Target, a WXG100 family type VII secretion target from a Bacteriovoracaceae bacterium: MDMKTMALQIIDLQKVAFDNGYETIVTLQDQAEKVLNAFMDQTGWFPAEGKGALLEWTTMYKKGRDDFKKAIDDGFDQLQRYISSSSLGVVQ

Starting design, a 93-residue minibinder: SPANNFLKIRISAFVRSQMKLALSNILLIIDNDDDDDDDDETEKKIDKAEDIYDKAVEKLEKVIDDVDDPEEATKLASEILVDNIIDLYKILA

This is the structural model for those sequences.
């Protein structure tokens, strides 16, 4: 197997590892949000900033997380195109 | 705020794990290049890869310490990760 093909396969594996780690983060944070909301609903307790501020924070966090995912996806696309267009490891 | 710290901590840990995986992957490729039998050249590539990784970790730590806005910190962390991976693969050229 030439180096270009091996590099592209390993880059694909890293992209899968990134996607799986990202989805784990999403799932854990969705679970934490559900637990926090259930606690507030059952007890009437709110953070000192108020319920509206908590919603704004959660919205900003999810946007930042989603923007991060998009930036990394674009980065993997850029890397794969770079390697695919290179003369890396080509033997005649 | 505590919320901002949670975001920065989670992004930092995730980016570090991805940069360490990328380093491990590039070292595997360097070790599997039997057509490059020059042991000194292989050692130079390994040292360069580790230096690229170490410098990227230092940049990430500065972002986490210095940048308060979580959206900006996350953007900078993504740039560090992408640049790190691309720089590592340029070693193979």
């Amino acid at each position: 197997m030439d180096m270009k093909t091996m590099a592209l396969q390993i880059i694909d594996l890293q992209k899968v590892a990134f996607d799986n780690g990202y989805e784990t983060i999403v799932t854990l944070q969705d679970q934490a949000e559900k637990v926090l909301n259930a606690f507030m609903d059952q007890t009437g307790w709110f953070p000192a900033e108020g319920k509206g501020a908590l919603l704004e924070w959660t919205t900003m966090y999810k946007k930042g997380r989603d923007d991060f995912k998009k930036a990394i996806d674009d980065g993997f696309d850029q890397l794969q195109r770079y390697i695919s267009s290179s003369s890396l490891g080509v033997v005649q | 705020s505590p919320a901002n710290n949670f975001l920065k901590i989670r992004i930092s840990a995730f980016v570090r794990s991805q940069m360490k995986l990328a380093l491990s992957n590039i070292l595997l490729i360097i070790d599997n290049d039997d057509d490059d039998d020059d042991d000194d050249e292989t050692e130079k590539k390994i040292d360069k890869a580790e230096d690229i990784y170490d410098k990227a970790v230092e940049k990430l730590e500065k972002v986490i310490d210095d940048v308060d806005d979580p959206e900006e910190a996350t953007k900078l962390a993504s740039e560090i990760l992408v640049d790190n991976i691309i720089d590592l693969y340029k070693i193979l050229a």

The site lay along the target's helices, roughly from M3 to Q29 and from W57 to I83, with L88 in a loop beyond. It was largely hydrophobic, with scattered polar side chains, and the binder faced it with helices 1 and 3. All structures and effects on binding were computed rather than measured, and reflect a model's assessment of each interface. Each design was compared with its parent, the best design up to that point.

## Design 1: N4V/I86Y/Y89E/K90S

N4V/I86Y/Y89E/K90S was expected to be a far weaker binder and was dropped. In the parent, helix 3 residue Y89 lay against target A7, I11, L79 and I83, while I86 and K90 covered target Q78, L79 and Y82. N4 in helix 1 only grazed target W57. The variant could not be placed reliably. Putting glutamate into a hydrophobic patch was a plausible cause, though no change was tested alone.

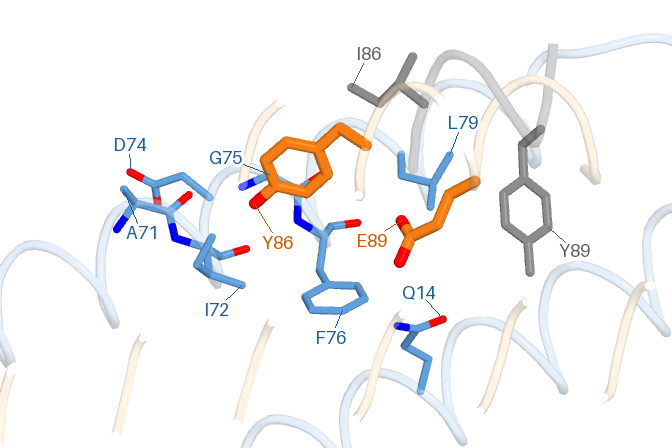
Y89E and I86Y overlaid on the parent's pose near target Q14, I72, F76 and L79, with old side chains gray, new ones orange and target residues blue. Here and below, any dashes link polar atoms that lie close in one sampled model; the text goes by what most predictions agree on, which may be fewer bonds.

## Design 2: A3M/F14S/I85V/K90A

The prediction for A3M/F14S/I85V/K90A was also a much weaker binder. F14 in helix 1 had spread across target F18, G21, Y22, I25 and F68, while binder A3, I85 and K90 met target W57, F76 and Y82, respectively. No dependable complex emerged. Losing the broad ring may have mattered most, but the other changes could have contributed.

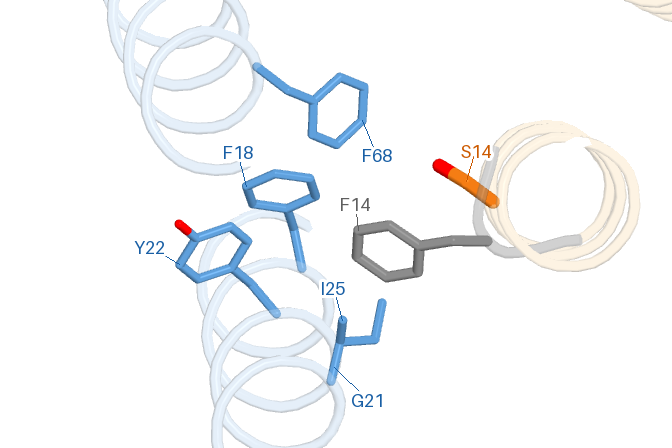
F14S superimposed on the parent's pose, with target F18, G21, Y22, I25 and F68.

## Design 3: L81K

L81K alone was expected to make a far weaker binder, so the parent stayed. The helix 3 leucine had rested on target I72, and with lysine the binder's placement became uncertain. This nonpolar stretch probably could not accommodate a buried charge.

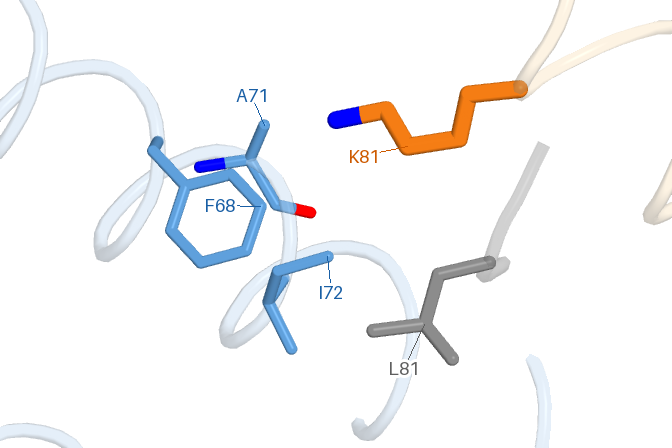
L81K laid onto the parent's pose beside target F68, A71 and I72.

## Design 4: F14N/L92R

F14N/L92R was set aside as a much weaker predicted binder. It removed the helix 1 ring from the patch around target F18 and I25, and put a charge where helix 3 had met target M3 and L88. No reliable binding arrangement was found, and either loss of hydrophobic contact could have been responsible.

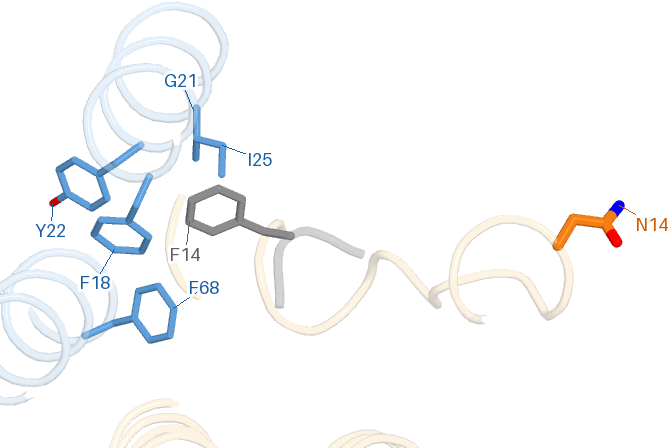
F14N overlaid on the parent's pose among target F18, G21, Y22, I25 and F68.

## Design 5: A22T

A22T was expected to be a stronger binder and became the parent. Alanine in helix 1 had hardly reached target Q14, whereas threonine hydrogen-bonded to it, as binder Y89 now did too. Binder Q18 lost its backbone hydrogen bond with that glutamine, and S78 and I86 eased off target I72 and L79. Satisfying an amide in nonpolar surroundings may have outweighed those losses.

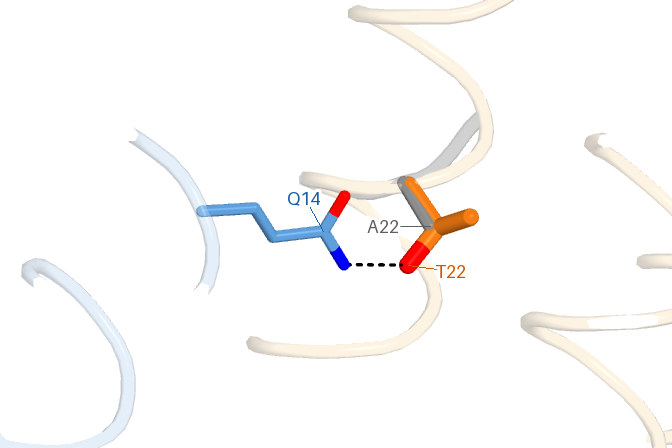
A22T beside target Q14.

## Design 6: Q18V

With Q18V, the expectation was a far weaker binder. The helix 1 glutamine had leaned on target F18, but valine only brushed target Q14 and F18. Binder F14, L21 and N32 also lost contact with target Y22, Q14 and M6, respectively, suggesting that the short, branched residue disturbed how the helix sat.

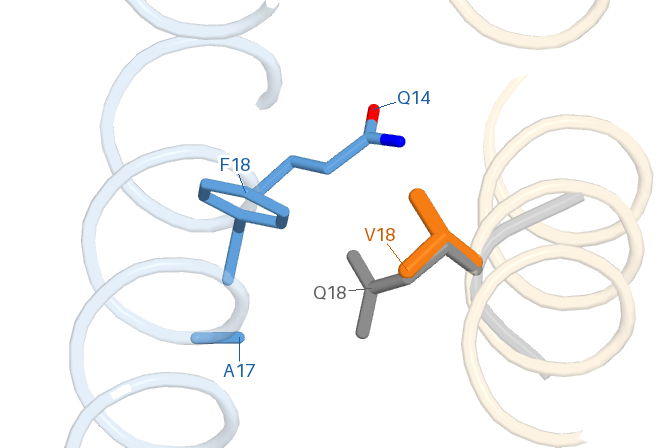
Q18V with target Q14, A17 and F18.

## Design 7: L7W/I86V

L7W/I86V came out as a much weaker predicted binder and was not kept. Tryptophan in helix 1 retained leucine's contact with target Y61 and added R65, while position 86 in helix 3 made only marginal contact before and after. These contacts did not explain so large a drop.

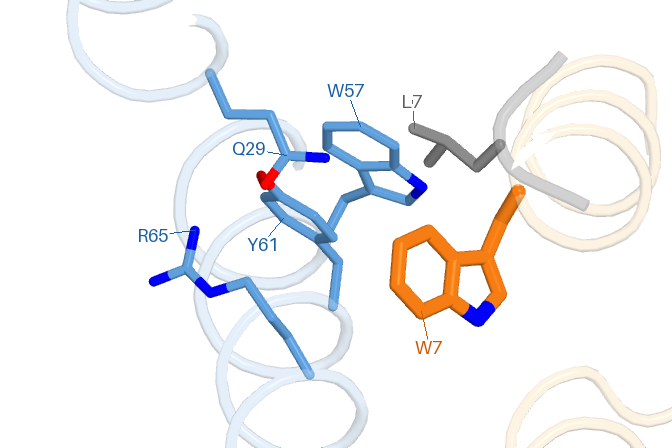
L7W among target Q29, W57, Y61 and R65.

## Design 8: N4I/L21M/L81Q/V82A

A far weaker binder was expected from N4I/L21M/L81Q/V82A. In the parent's helix 1, N4 hydrogen-bonded to target W57 and L21 touched target Q14. In helix 3, L81 and V82 covered target I72, with V82 also over G75. The variant had no well-defined placement. Poorer cover of I72 would fit the L81K result, although the changes were not separated.

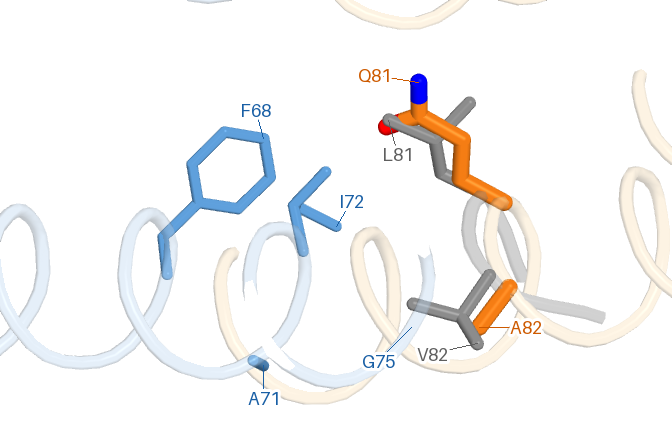
V82A and L81Q superimposed on the parent's pose, with target F68, A71, I72 and G75.

## Design 9: L7M/Q18F/N25M/Y89T

L7M/Q18F/N25M/Y89T was predicted to be a much weaker binder, leaving A22T as the parent. Binder N25 and Y89 had both hydrogen-bonded to target Q14 and between them covered target I10, I11 and L79. Binder L7 and Q18 had met target Y61 and F18. With no trustworthy complex to inspect, depriving Q14 of partners remained only one possible explanation.

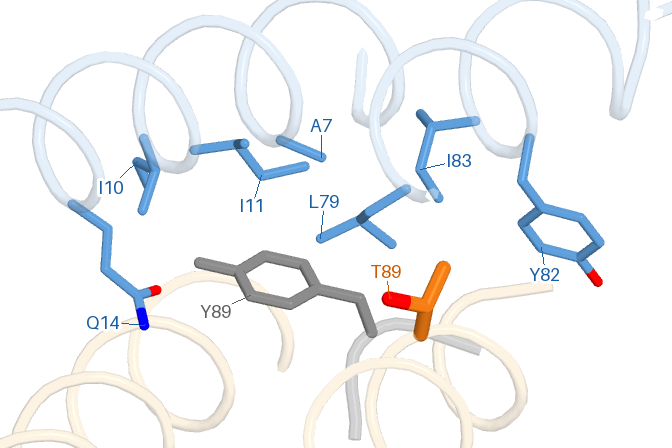
Y89T laid onto the parent's pose near target I11, Q14, L79 and I83.

## Design 10: A3P/T74M

A3P/T74M gave a stronger predicted binder, and both changes were carried forward. Threonine in helix 3 had touched target F68, while methionine reached across Y61, G64 and R65. Proline near the start of helix 1 loosened the contact with target W57. The long, flexible methionine may have filled the space over the glycine, but its effect was not isolated.

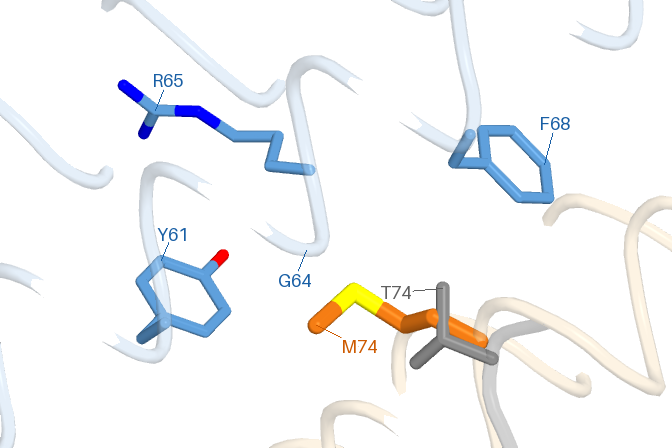
T74M with target Y61, G64, R65 and F68.

## Design 11: I85L

I85L was expected to bind about as well as the parent and was not adopted. Leucine in helix 3 kept target F76 and added L79. Elsewhere, binder M74 and S78 picked up target F68 and I72, and binder Q18 regained its backbone hydrogen bond with target Q14 as Y89 lost its own bond there. These shifts may have balanced out.

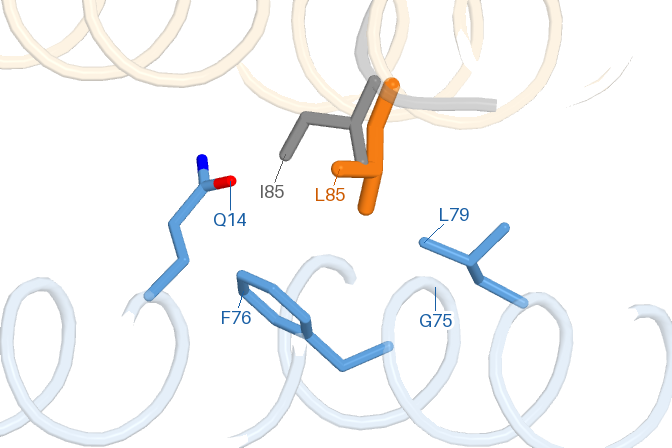
I85L near target Q14, G75, F76 and L79.

## Design 12: R10E/E71V/L81Y/I85L

R10E/E71V/L81Y/I85L was expected to be a stronger binder and became the new parent. In helix 1, E10 lay on target I25 and hydrogen-bonded to Q29, both of which arginine had only skimmed. In helix 3, V71 met target Y61, giving up glutamate's contact with M60 and salt bridge to K63 but removing a like charge near target D67.

Binder Y81 kept target I72, added F18 and F76, and hydrogen-bonded to Q14, while L85 added target L79. Binder P70 and M74 gained target Y61 and F68, whereas N4 lost its bond to target W57 and F14 left target F68. Tyrosine's ring and hydroxyl seemed suited to this mixed pocket, but the gain belonged to the whole set.

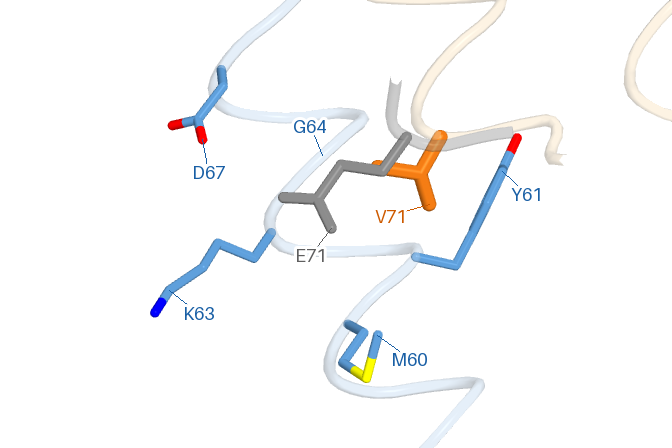
E71V with target M60, Y61, K63, G64 and D67.

## Design 13: M74L/A93V

Predicted binding was essentially unchanged by M74L/A93V, so the parent stayed. Leucine in helix 3 held target Y61, R65 and F68 but not G64. The terminal valine settled against target Y82 and S86, and binder P70 reached target W57. The added peripheral contacts brought no evident net benefit.

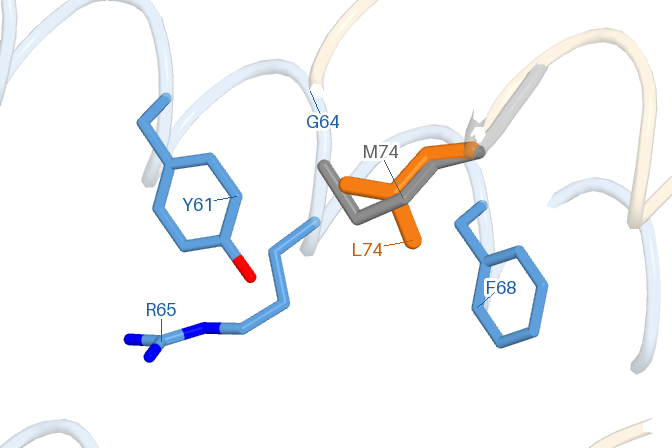
M74L beside target Y61, G64, R65 and F68.

## Design 14: I11K

I11K was expected to be neither a stronger nor a weaker binder and was left out. In this parent, the helix 1 isoleucine only grazed target Q29 and F68. Lysine's contacts were similarly glancing, though binder N32 regained target M6. Such a loosely packed position probably left room for the charge to stay solvated.

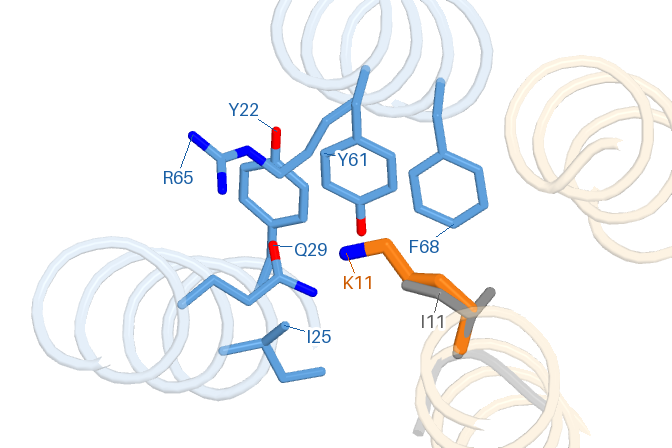
I11K among target Y22, I25, Q29, Y61, R65 and F68.

## Design 15: F14H

F14H roughly matched the parent in predicted binding and did not replace it. Histidine in helix 1 still covered target F18, G21 and I25, trading packing against Y22 for hydrogen bonds to the backbone of F18 and Y22. Binder Q18 also bonded to the target F18 backbone, and binder I11 met target I25. A polar ring apparently could stand in for phenylalanine.

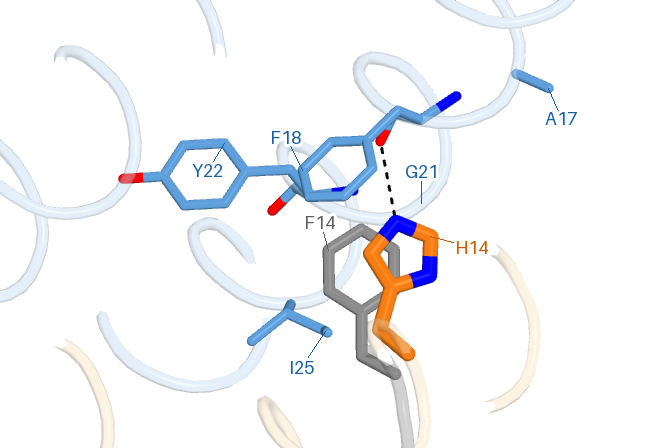
F14H with target A17, F18, G21, Y22 and I25.

## Design 16: I29V/K90M

Little difference in binding was expected from I29V/K90M, and neither change was kept. I29 in helix 1 had spanned target M3, M6, A7 and I10, whereas valine reached only M3. Methionine in helix 3 lay on target Y82 as lysine had. This end of the interface seemed forgiving.

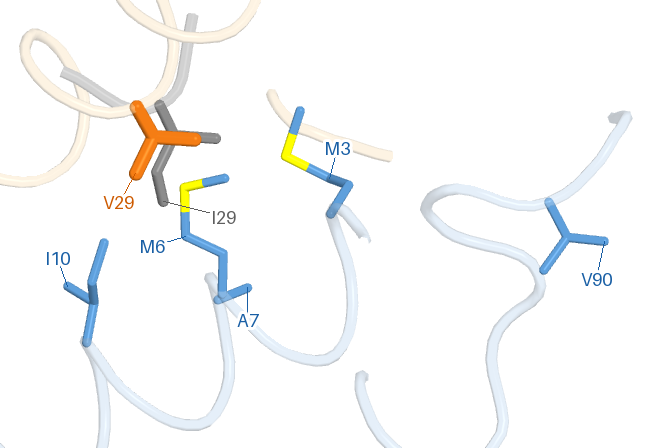
I29V near target M3, M6, A7 and I10.

## Design 17: F14Y/L85I/I86V/A93V

F14Y/L85I/I86V/A93V was predicted to be on a par with the parent, which was retained. Tyrosine preserved phenylalanine's contacts and hydrogen-bonded to the backbone of target F18 and Y22. Binder I85 held target F76 and L79, V86 drew back from target Q78, and V93 gained target Y82 and S86. The changes may have been individually mild or may have offset one another.

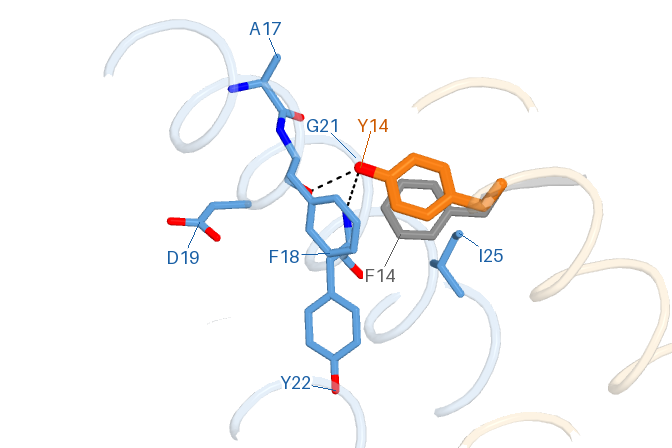
F14Y beside target F18, G21, Y22 and I25.

## Design 18: L7M/F14I/V15A/S78Q

L7M/F14I/V15A/S78Q was expected to be a weaker binder and was discarded. Along helix 1, M7 lost target Q29 and W57, I14 lost target G21 and Y22, and A15 no longer held target F68. In helix 3, Q78 added target A71 and I72, but Y81 slipped off target F18. Thinner packing along helix 1 was the likely cause, with no single change implicated.

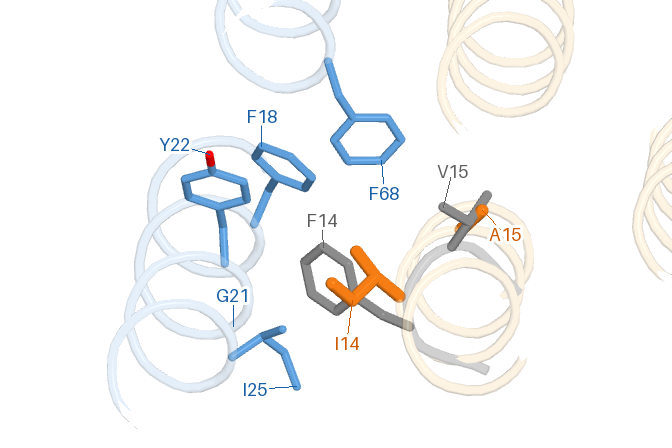
F14I and V15A with target F18, G21, Y22, I25 and F68.

## The resulting binder

Design 12 was the best overall and was expected to be a far stronger binder than the start. It carried A3P/R10E/A22T/E71V/T74M/L81Y/I85L.

Its sequence: SPPNNFLKIEISAFVRSQMKLTLSNILLIIDNDDDDDDDDETEKKIDKAEDIYDKAVEKLEKVIDDVDDPVEAMKLASEIYVDNLIDLYKILA

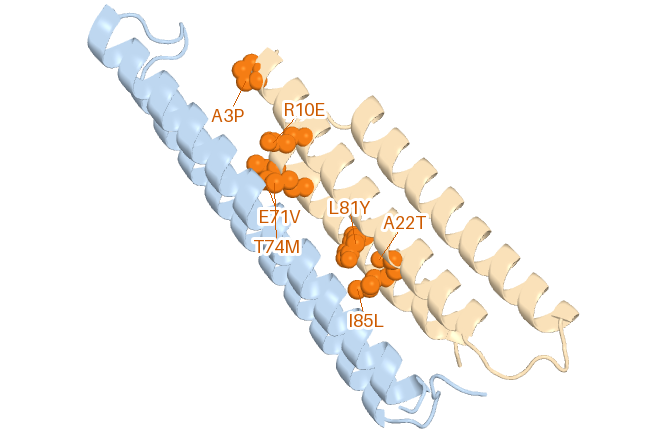
The whole final complex, with the target pale blue, the binder pale orange and side chains that differ from the start as orange spheres.

The predictions favored broad hydrophobic cover with hydrogen-bond partners for target Q14, supplied by binder T22, N25, Y81 and Y89. Of the retained changes, only A22T showed a benefit when tested alone.

On helix 1, they favored a flat ring at position 14 over target F18, G21 and I25, with phenylalanine, histidine and tyrosine all accepted. Glutamine was preferred to valine at 18. Nonpolar L7 and V15 covered target Y61 and F68, and E10 offered target Q29 a polar partner. On helix 3, the favored design put nonpolar residues at 71 and 74 against target Y61, and hydrophobic bulk at 81, 82, 85 and 89 along target I72 to L79. Binder positions 11, 29, 90 and 93 tolerated some variation.

The clearest things to avoid in the binder were lysine at 81 and valine at 18. Combined changes also argued, less directly, against removing the rings at 14 and 89, and against L7W/I86V. Extra contacts alone did not reliably yield a stronger predicted binder.